# Shaping a minibinder against a bacterial DNA alkylation repair protein

The target was a bacterial DNA alkylation repair protein.

Target sequence: MNNWDLVDTSAPYILGDYLLTRPKERRVLYHLVKSENMWERRIAVVATQKLIAAGQYEDTIKLAKILLPDTHDLIHKATGWMLREVGKKSVPTLEQFLKTNATKMPRTMLRYAIEKFPPQKRAAYLAR

Starting binder sequence: QSLRDVLAAQQIEAIYYPDEVVPADMTEKDIRALTEKIVNKARREMEKVVRSEADRAEMEQLLSGYRNTMYTLVKGKQENRAAQ

Here is the predicted structure of the unmutated complex.
């Protein structure tokens, strides 16, 4: 099994930094997210971390919607992680996503996304 | 900055235009050789913008991370082909 070293996230980070000022090139994320190679799908969503930090959430939300039916645990974790990062910057943006998608989210993905919410709020989302 | 941009562009090119189909029967040695071919292509492009020994050191650090990524992607493609 191929592993991503979580400490060595340089490739998604380098790609995200490049795409921050080049919105036309962001189409590569939508190519990657459809790949049969799980590692490419993971790069697609993790690369948006740089965009989230700059207050740009649209690509994370779109990719997360595409990845809802993904079956790989590492995709659930990476997508949930990026949604959590969105929530750190904008709780309303994360909650708008959850309003329409929480029941369809893999449970690990949901758990990761809401990890910073208070316990009762987390329980309410997870019961859906 | 310019080194990272060149590397990102090389990563994007490799995504859109992968070299030939990765055979299911590649050995570990073959996977590493293909990975080094990909890394060396990126190195050649990055060297065009190296201006100092500090740039060269940064280039090799970036390429070390890129090698790990490309190895993982090549290995993943080989495993997918072997499963078919």
């Amino acid at each position: 099994m191929n592993n991503w070293d979580l400490v060595d996230t340089s490739a998604p980070y380098i790609l995200g930094d490049y795409l921050l000022t080049r919105p036309k090139e962001r189409r590569v994320l939508y190519h990657l997210v459809k790949s049969e190679n799980m590692w490419e799908r993971r790069i697609a969503v993790v690369a948006t971390q740089k965009l989230i930090a700059a207050g740009q959430y649209e690509d994370t939300i779109k990719l997360a919607k595409i990845l809802l039916p993904d079956t790989h645990d590492l995709i659930h974790k990476a997508t949930g992680w990026m949604l959590r990062e969105v929530g750190k910057k904008s709780v309303p943006t994360l909650e708008q996503f959850l309003k329409t998608n929480a029941t369809k989210m893999p449970r690990t993905m949901l758990r990761y996304a809401i990890e910073k919410f208070p316990p009762q709020k987390r329980a309410a989302y997870l019961a859906r | 900055q310019s080194l990272r941009d060149v590397l990102a562009a090389q990563q994007i090119e490799a995504i859109y235009y992968p070299d030939e189909v990765v055979p299911a029967d590649m050995t570990e040695k073959d996977i590493r050789a293909l990975t080094e071919k990909i890394v060396n292509k990126a190195r050649r492009e990055m060297e065009k913008v190296v201006r100092s020994e500090a740039d060269r050191a940064e280039m090799e650090q970036l390429l070390s991370g890129y090698r790990n990524t490309m190895y993982t992607l090549v290995k993943g493609k080989q495993e997918n082909r072997a499963a078919q």

All the structures and binding effects here were predicted by computation, and none was measured in a laboratory.

## The two contact helices

Let's begin on binder helix 3, with Q61R and N68S. Neither original residue had a steady contact with the target. This mutant was predicted to outperform the starting design, and it became the current lead.

R61 formed a salt bridge with target D8 and packed against target T9, while S68 made no steady contact. Binder L62 also reached target T9, and binder Q84 hydrogen-bonded to target E36. The new charge pair was a plausible source of the gain, though the two changes were never separated.

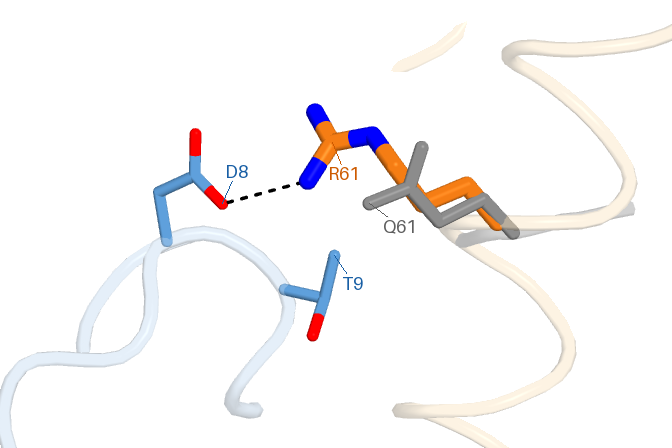
Q61R beside target D8 and T9, with the old side chain in gray, the new one in orange and target residues in blue. Here and below, any dashes link polar atoms that lie close in one sampled model; the description keeps to bonds found in a majority of the models.

Next came Y16D and T69I. On helix 1, Y16 had packed against target V28 and H31 and hydrogen-bonded to the V28 backbone; on helix 3, T69 had rested against target A11. In the prediction, this form performed far worse than the current lead.

No reliable bound arrangement emerged. Trading an aromatic ring for a charge beside a valine could have done that, as could crowding at position 69.

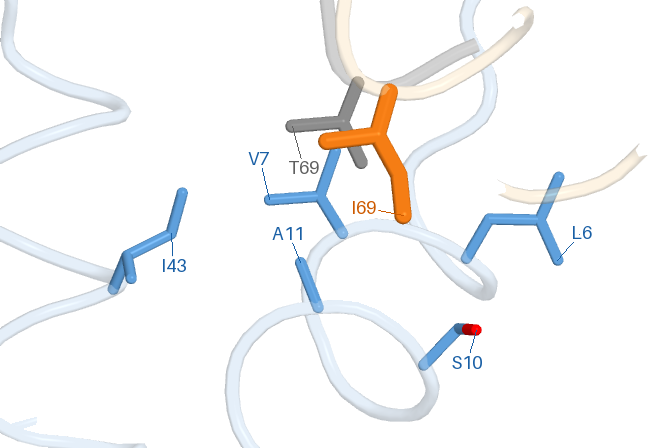
T69I with target L6, V7, S10, A11 and I43.

G65E gave a side chain to a helix 3 glycine that had only grazed target T9. The modelled grip was far looser than before.

The binder could not be placed with confidence. I would infer that, in this design, the helix lay too close to the target to accommodate glutamate easily.

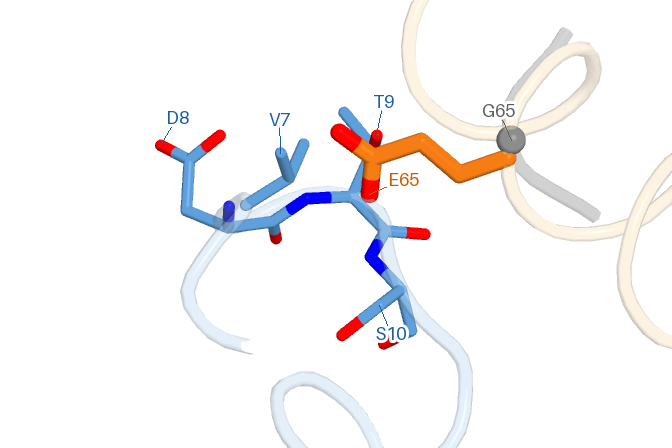
G65E overlaid on the earlier design's pose, near target V7, D8, T9 and S10.

Then we had T69L and Q84K, replacing the threonine against target A11 and the terminal glutamine bonded to target E36. The pair left a far weaker predicted binder.

Again there was no convincing complex. Two mutants with larger hydrophobic residues at 69 had now behaved alike, suggesting limited room, although each carried a second change.

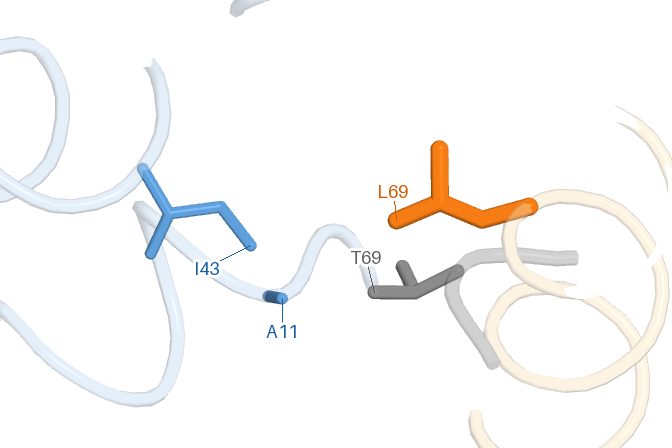
T69L overlaid on the earlier design's pose, near target A11 and I43.

Now consider Q11F on helix 1, where the glutamine had packed against target A11. With this change in place, the binder was predicted to outperform the current lead, and it took over that role.

F11 reached target L15 and I43, a hydrophobic surface that probably suited a ring better than a polar amide. Nearby contacts shifted too. Binder E58 and L62 engaged target Y13, and the binder's G65 backbone hydrogen-bonded to target S10. Meanwhile binder I15, L62 and T69 lost their packing on target H31, T9 and A11, respectively.

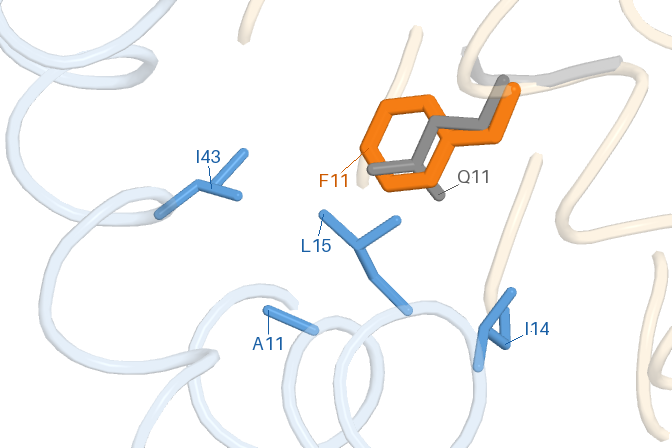
Q11F among target A11, I14, L15 and I43.

## Helix 2 and the edges of the interface

V49I changed a helix 2 residue with no steady target contact. Its predicted standing matched the current lead's, so it was set aside.

The isoleucine stayed off the target as well. Binder F11 lost target I43 and binder E58 lost its hydrogen bond to target Y13, at no apparent cost.

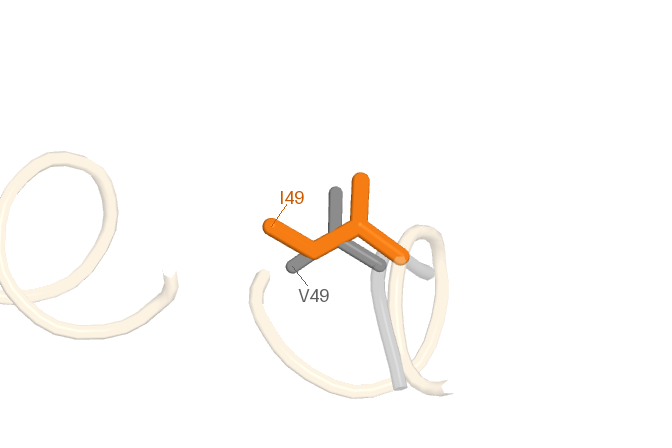
V49I, with no target residue close enough to draw.

The next mutant combined R4V, E58I and Q84Y. R4, on helix 1, had packed on target Y13 and formed a salt bridge with target D17; E58 and Q84 had hydrogen-bonded to target Y13 and E36. This form was computed to perform worse than the current lead.

V4 packed against target I14, but I58 and Y84 found no steady partners, and several neighbouring contacts disappeared. Binder D5 now sat near target D17, so like charges had replaced an attractive pair. That probably hurt, though the three changes cannot be disentangled.

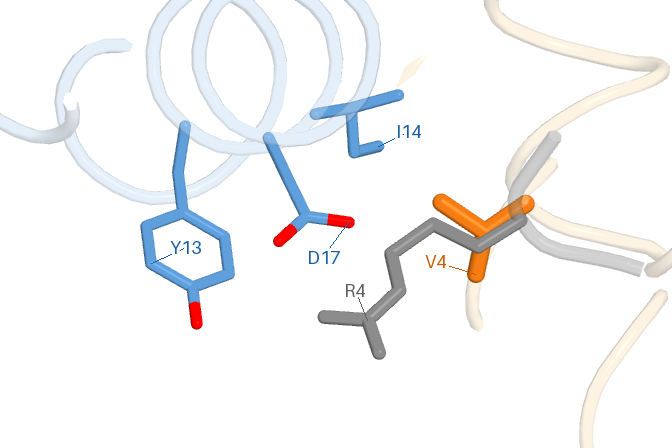
R4V near target Y13, I14 and D17.

V49I returned alongside M70I on helix 3, neither position having held a steady target contact. The predicted grip was no tighter or looser than before, and the current lead stayed.

Neither isoleucine engaged the target, which probably explains why so little depended on them.

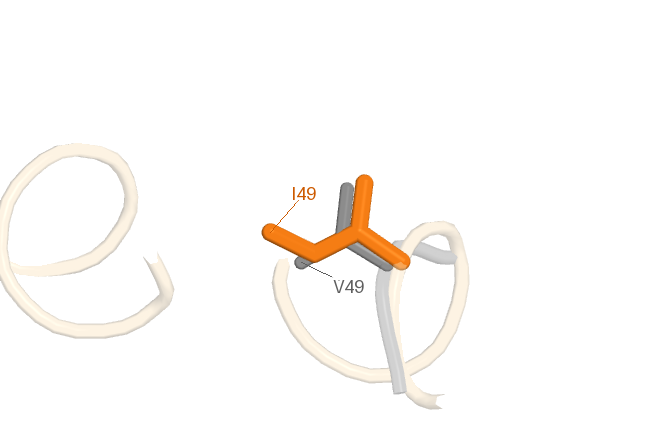
V49I, with no target residue within drawing range.

## Helix 1, the loops and helix 3

A8L enlarged a helix 1 alanine tucked against target I14 and Y18. It left a far weaker binder in the model.

No trustworthy pose was found. Because this was a single change, the inference is cleaner: a methyl group probably fitted where leucine could not. A hydrophobic neighbourhood does not guarantee spare room.

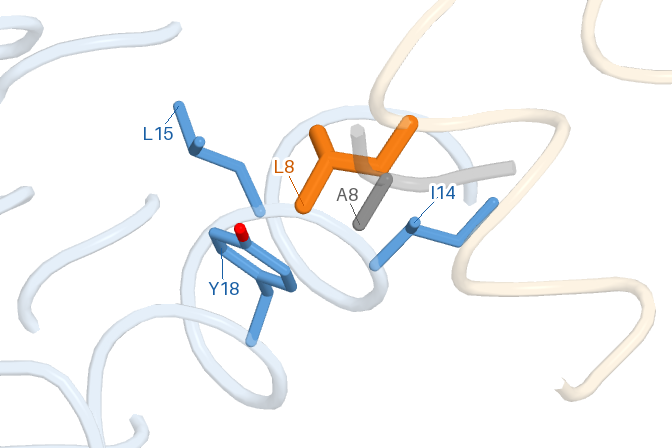
A8L beside target I14, L15 and Y18.

P23T replaced a loop proline that had no steady target contact. With it in place, the binder was predicted to match the current lead, and the change was not kept.

Threonine made no steady contact either, and the loop apparently tolerated losing proline's rigidity.

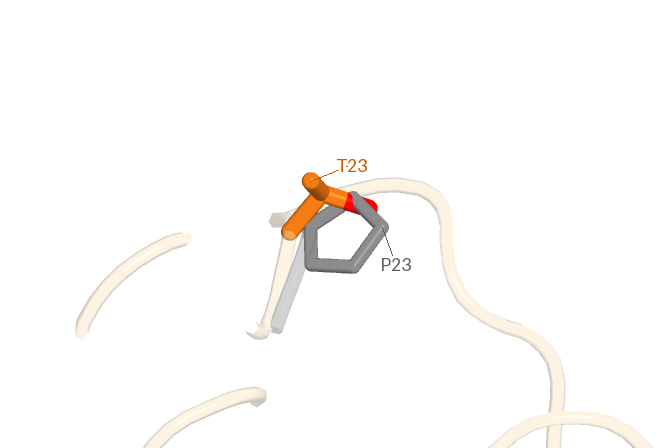
P23T, with no target residue near enough to show.

Take L7K and E58L together. On helix 1, L7 had packed against target I14, while E58 had hydrogen-bonded to target Y13. By prediction, the mutant fell far short of the current lead.

It had no dependable bound pose. Other mutants had lost the E58 bond harmlessly, so I would suspect the charge placed beside target I14, although that change was not isolated.

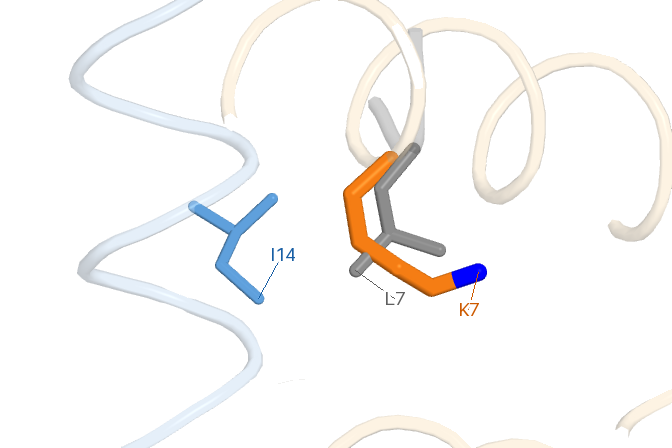
L7K next to target I14.

N80Y replaced a helix 3 asparagine that hydrogen-bonded to the backbone of target E36. This form performed on a par with the current lead in the model and was not adopted.

Y80 packed against target E36 instead, while binder K77 lost its salt bridge to target E40. The added packing may have offset the lost polar contacts.

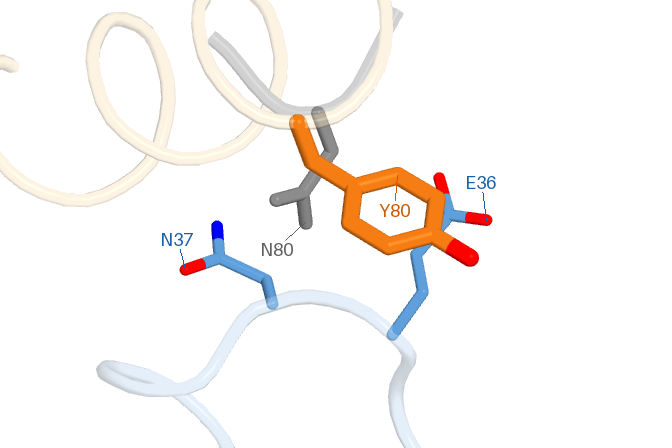
N80Y beside target E36 and N37.

Now take L7V, I12V and Y71F. L7 had touched target I14, and I12 had spanned target L15, Y18 and V28; Y71, on helix 3, had no steady partner. The predicted grip was looser than before.

V7 still touched target I14, F71 reached target M1, and binder A9 picked up target Y18. But V12 retained only target Y18. Shortening that side chain was the likeliest cause of the loss, though it was not tested alone.

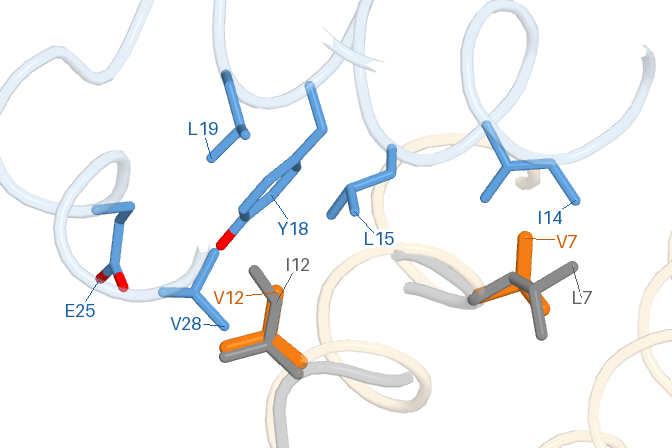
I12V and L7V with target I14, L15, Y18, L19, E25 and V28.

Another mutant combined F11L, G65E and T69S. F11 had packed on target L15 and I43, the G65 backbone had bonded to target S10, and T69 had only brushed target L6, V7, S10 and I43. These changes left a weaker predicted binder.

L11 packed only on target A11, plausibly giving up the ring's advantage, and the salt bridge from binder R4 to target D17 disappeared. Notice that E65 now packed against target S10 and hydrogen-bonded to it. Glutamate could therefore fit in some settings, perhaps helped by the smaller S69, which just grazed target L6 and A11.

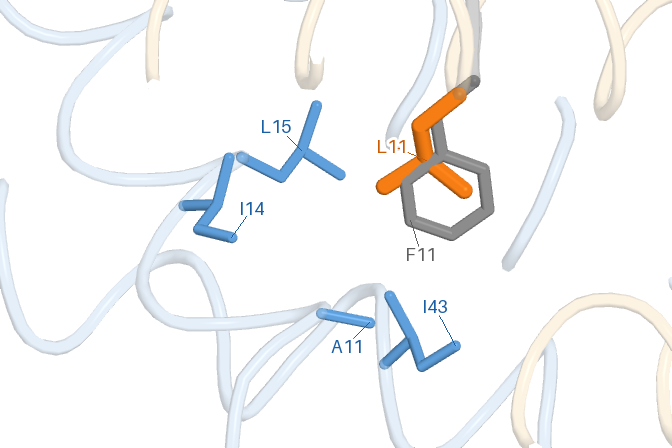
F11L among target A11, I14, L15 and I43.

## Around the rim

R32S changed a helix 2 arginine without a steady target contact. With it in place, the binder was computed to match the current lead, which was retained.

Serine found no partner either. Binder F11 slipped off target I43, but the charge at 32 seemed dispensable.

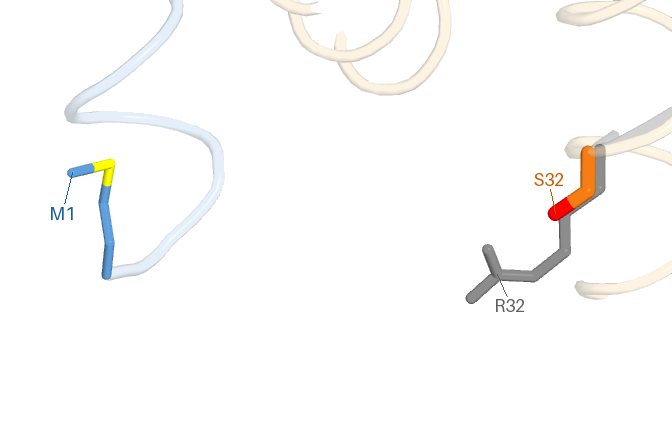
R32S with target M1.

Then came P18M on helix 1, together with P23T and V49I. None of the original residues had steadily touched the target. The mutant was predicted to outperform the current lead, and all three changes were carried forward.

M18 only grazed target E40, and T23 and I49 made no steady contacts. Binder A9 gained packing on target Y18, and binder D19 hydrogen-bonded to target H31, though it also approached the like-charged target E40. Binder L7 lost target I14, and binder Y16 and E58 lost their hydrogen bonds.

P23T and V49I had each been neutral alone, which points toward P18M or the combination. Removing proline may have let the helix settle differently, but the contacts do not clearly explain the gain.

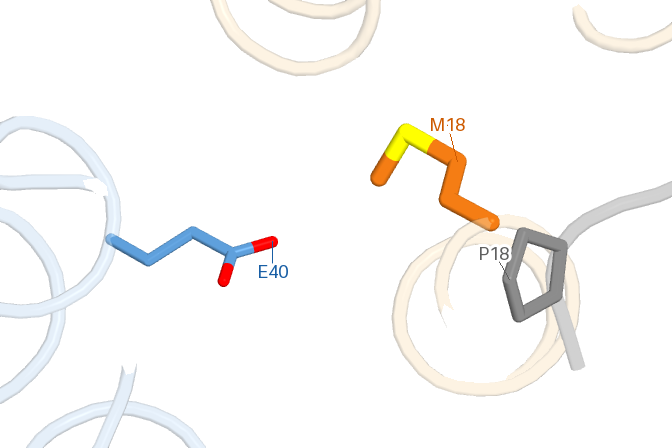
P18M near target E40.

On helix 3, S68F and K77M replaced a serine that skimmed target V7 and a lysine that formed a salt bridge with target E40. This form was predicted to perform worse than the current lead.

F68 packed against target D5 and L6, while M77 only brushed target N37 and E40. The lost charge pair, a ring beside an aspartate, or both may have been responsible.

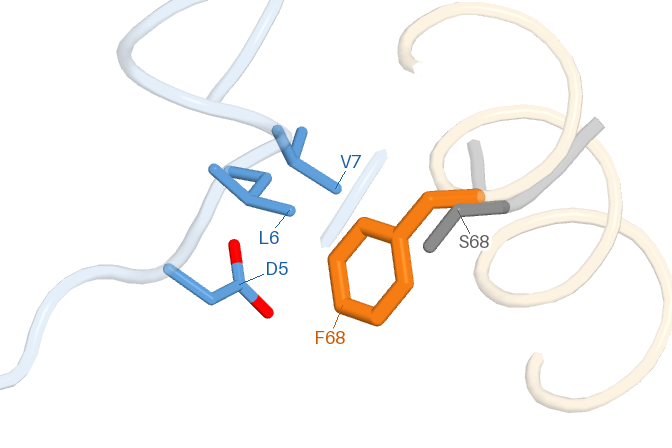
S68F beside target D5, L6 and V7.

## What the target asks of a binder

The best design carried Q11F, P18M, P23T, V49I, Q61R and N68S. It had a confidently modelled interface and was predicted to bind far better than the starting design.

Final binder sequence: QSLRDVLAAQFIEAIYYMDEVVTADMTEKDIRALTEKIVNKARREMEKIVRSEADRAEMERLLSGYRSTMYTLVKGKQENRAAQ

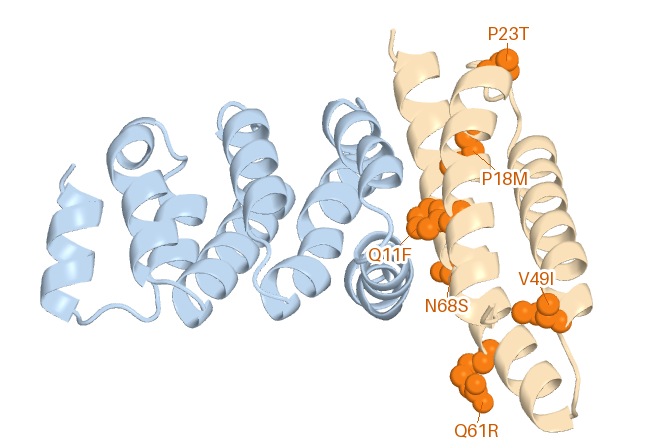
The final complex, with the target in pale blue, the binder in pale orange and side chains that differ from the start as orange spheres.

So what did the predictions favor? At the centre, they favored a hydrophobic face on binder helix 1: an aromatic ring at 11 against target A11, L15 and I43, a full-length isoleucine at 12 against target L15, Y18 and V28, and I15 and Y16 covering target V28, L32 and H31. On binder helix 3, T72 and L73 packed against target W39, with L73 also reaching target E40 and I43.

Around that centre, the best design paired binder R4, D5 and K77 with the opposite charges of target D17, R22 and E40. Binder D19 and N80 supplied hydrogen bonds to target H31 and E36, although tyrosine served equally well at 80.

The predictions also favored keeping close approaches small, with alanine at binder position 8 and glycine at 65. Less certainly, since these changes came in combinations, they argued against added bulk at 69, charges at 7 or 16, and stripping charged partners from the rim.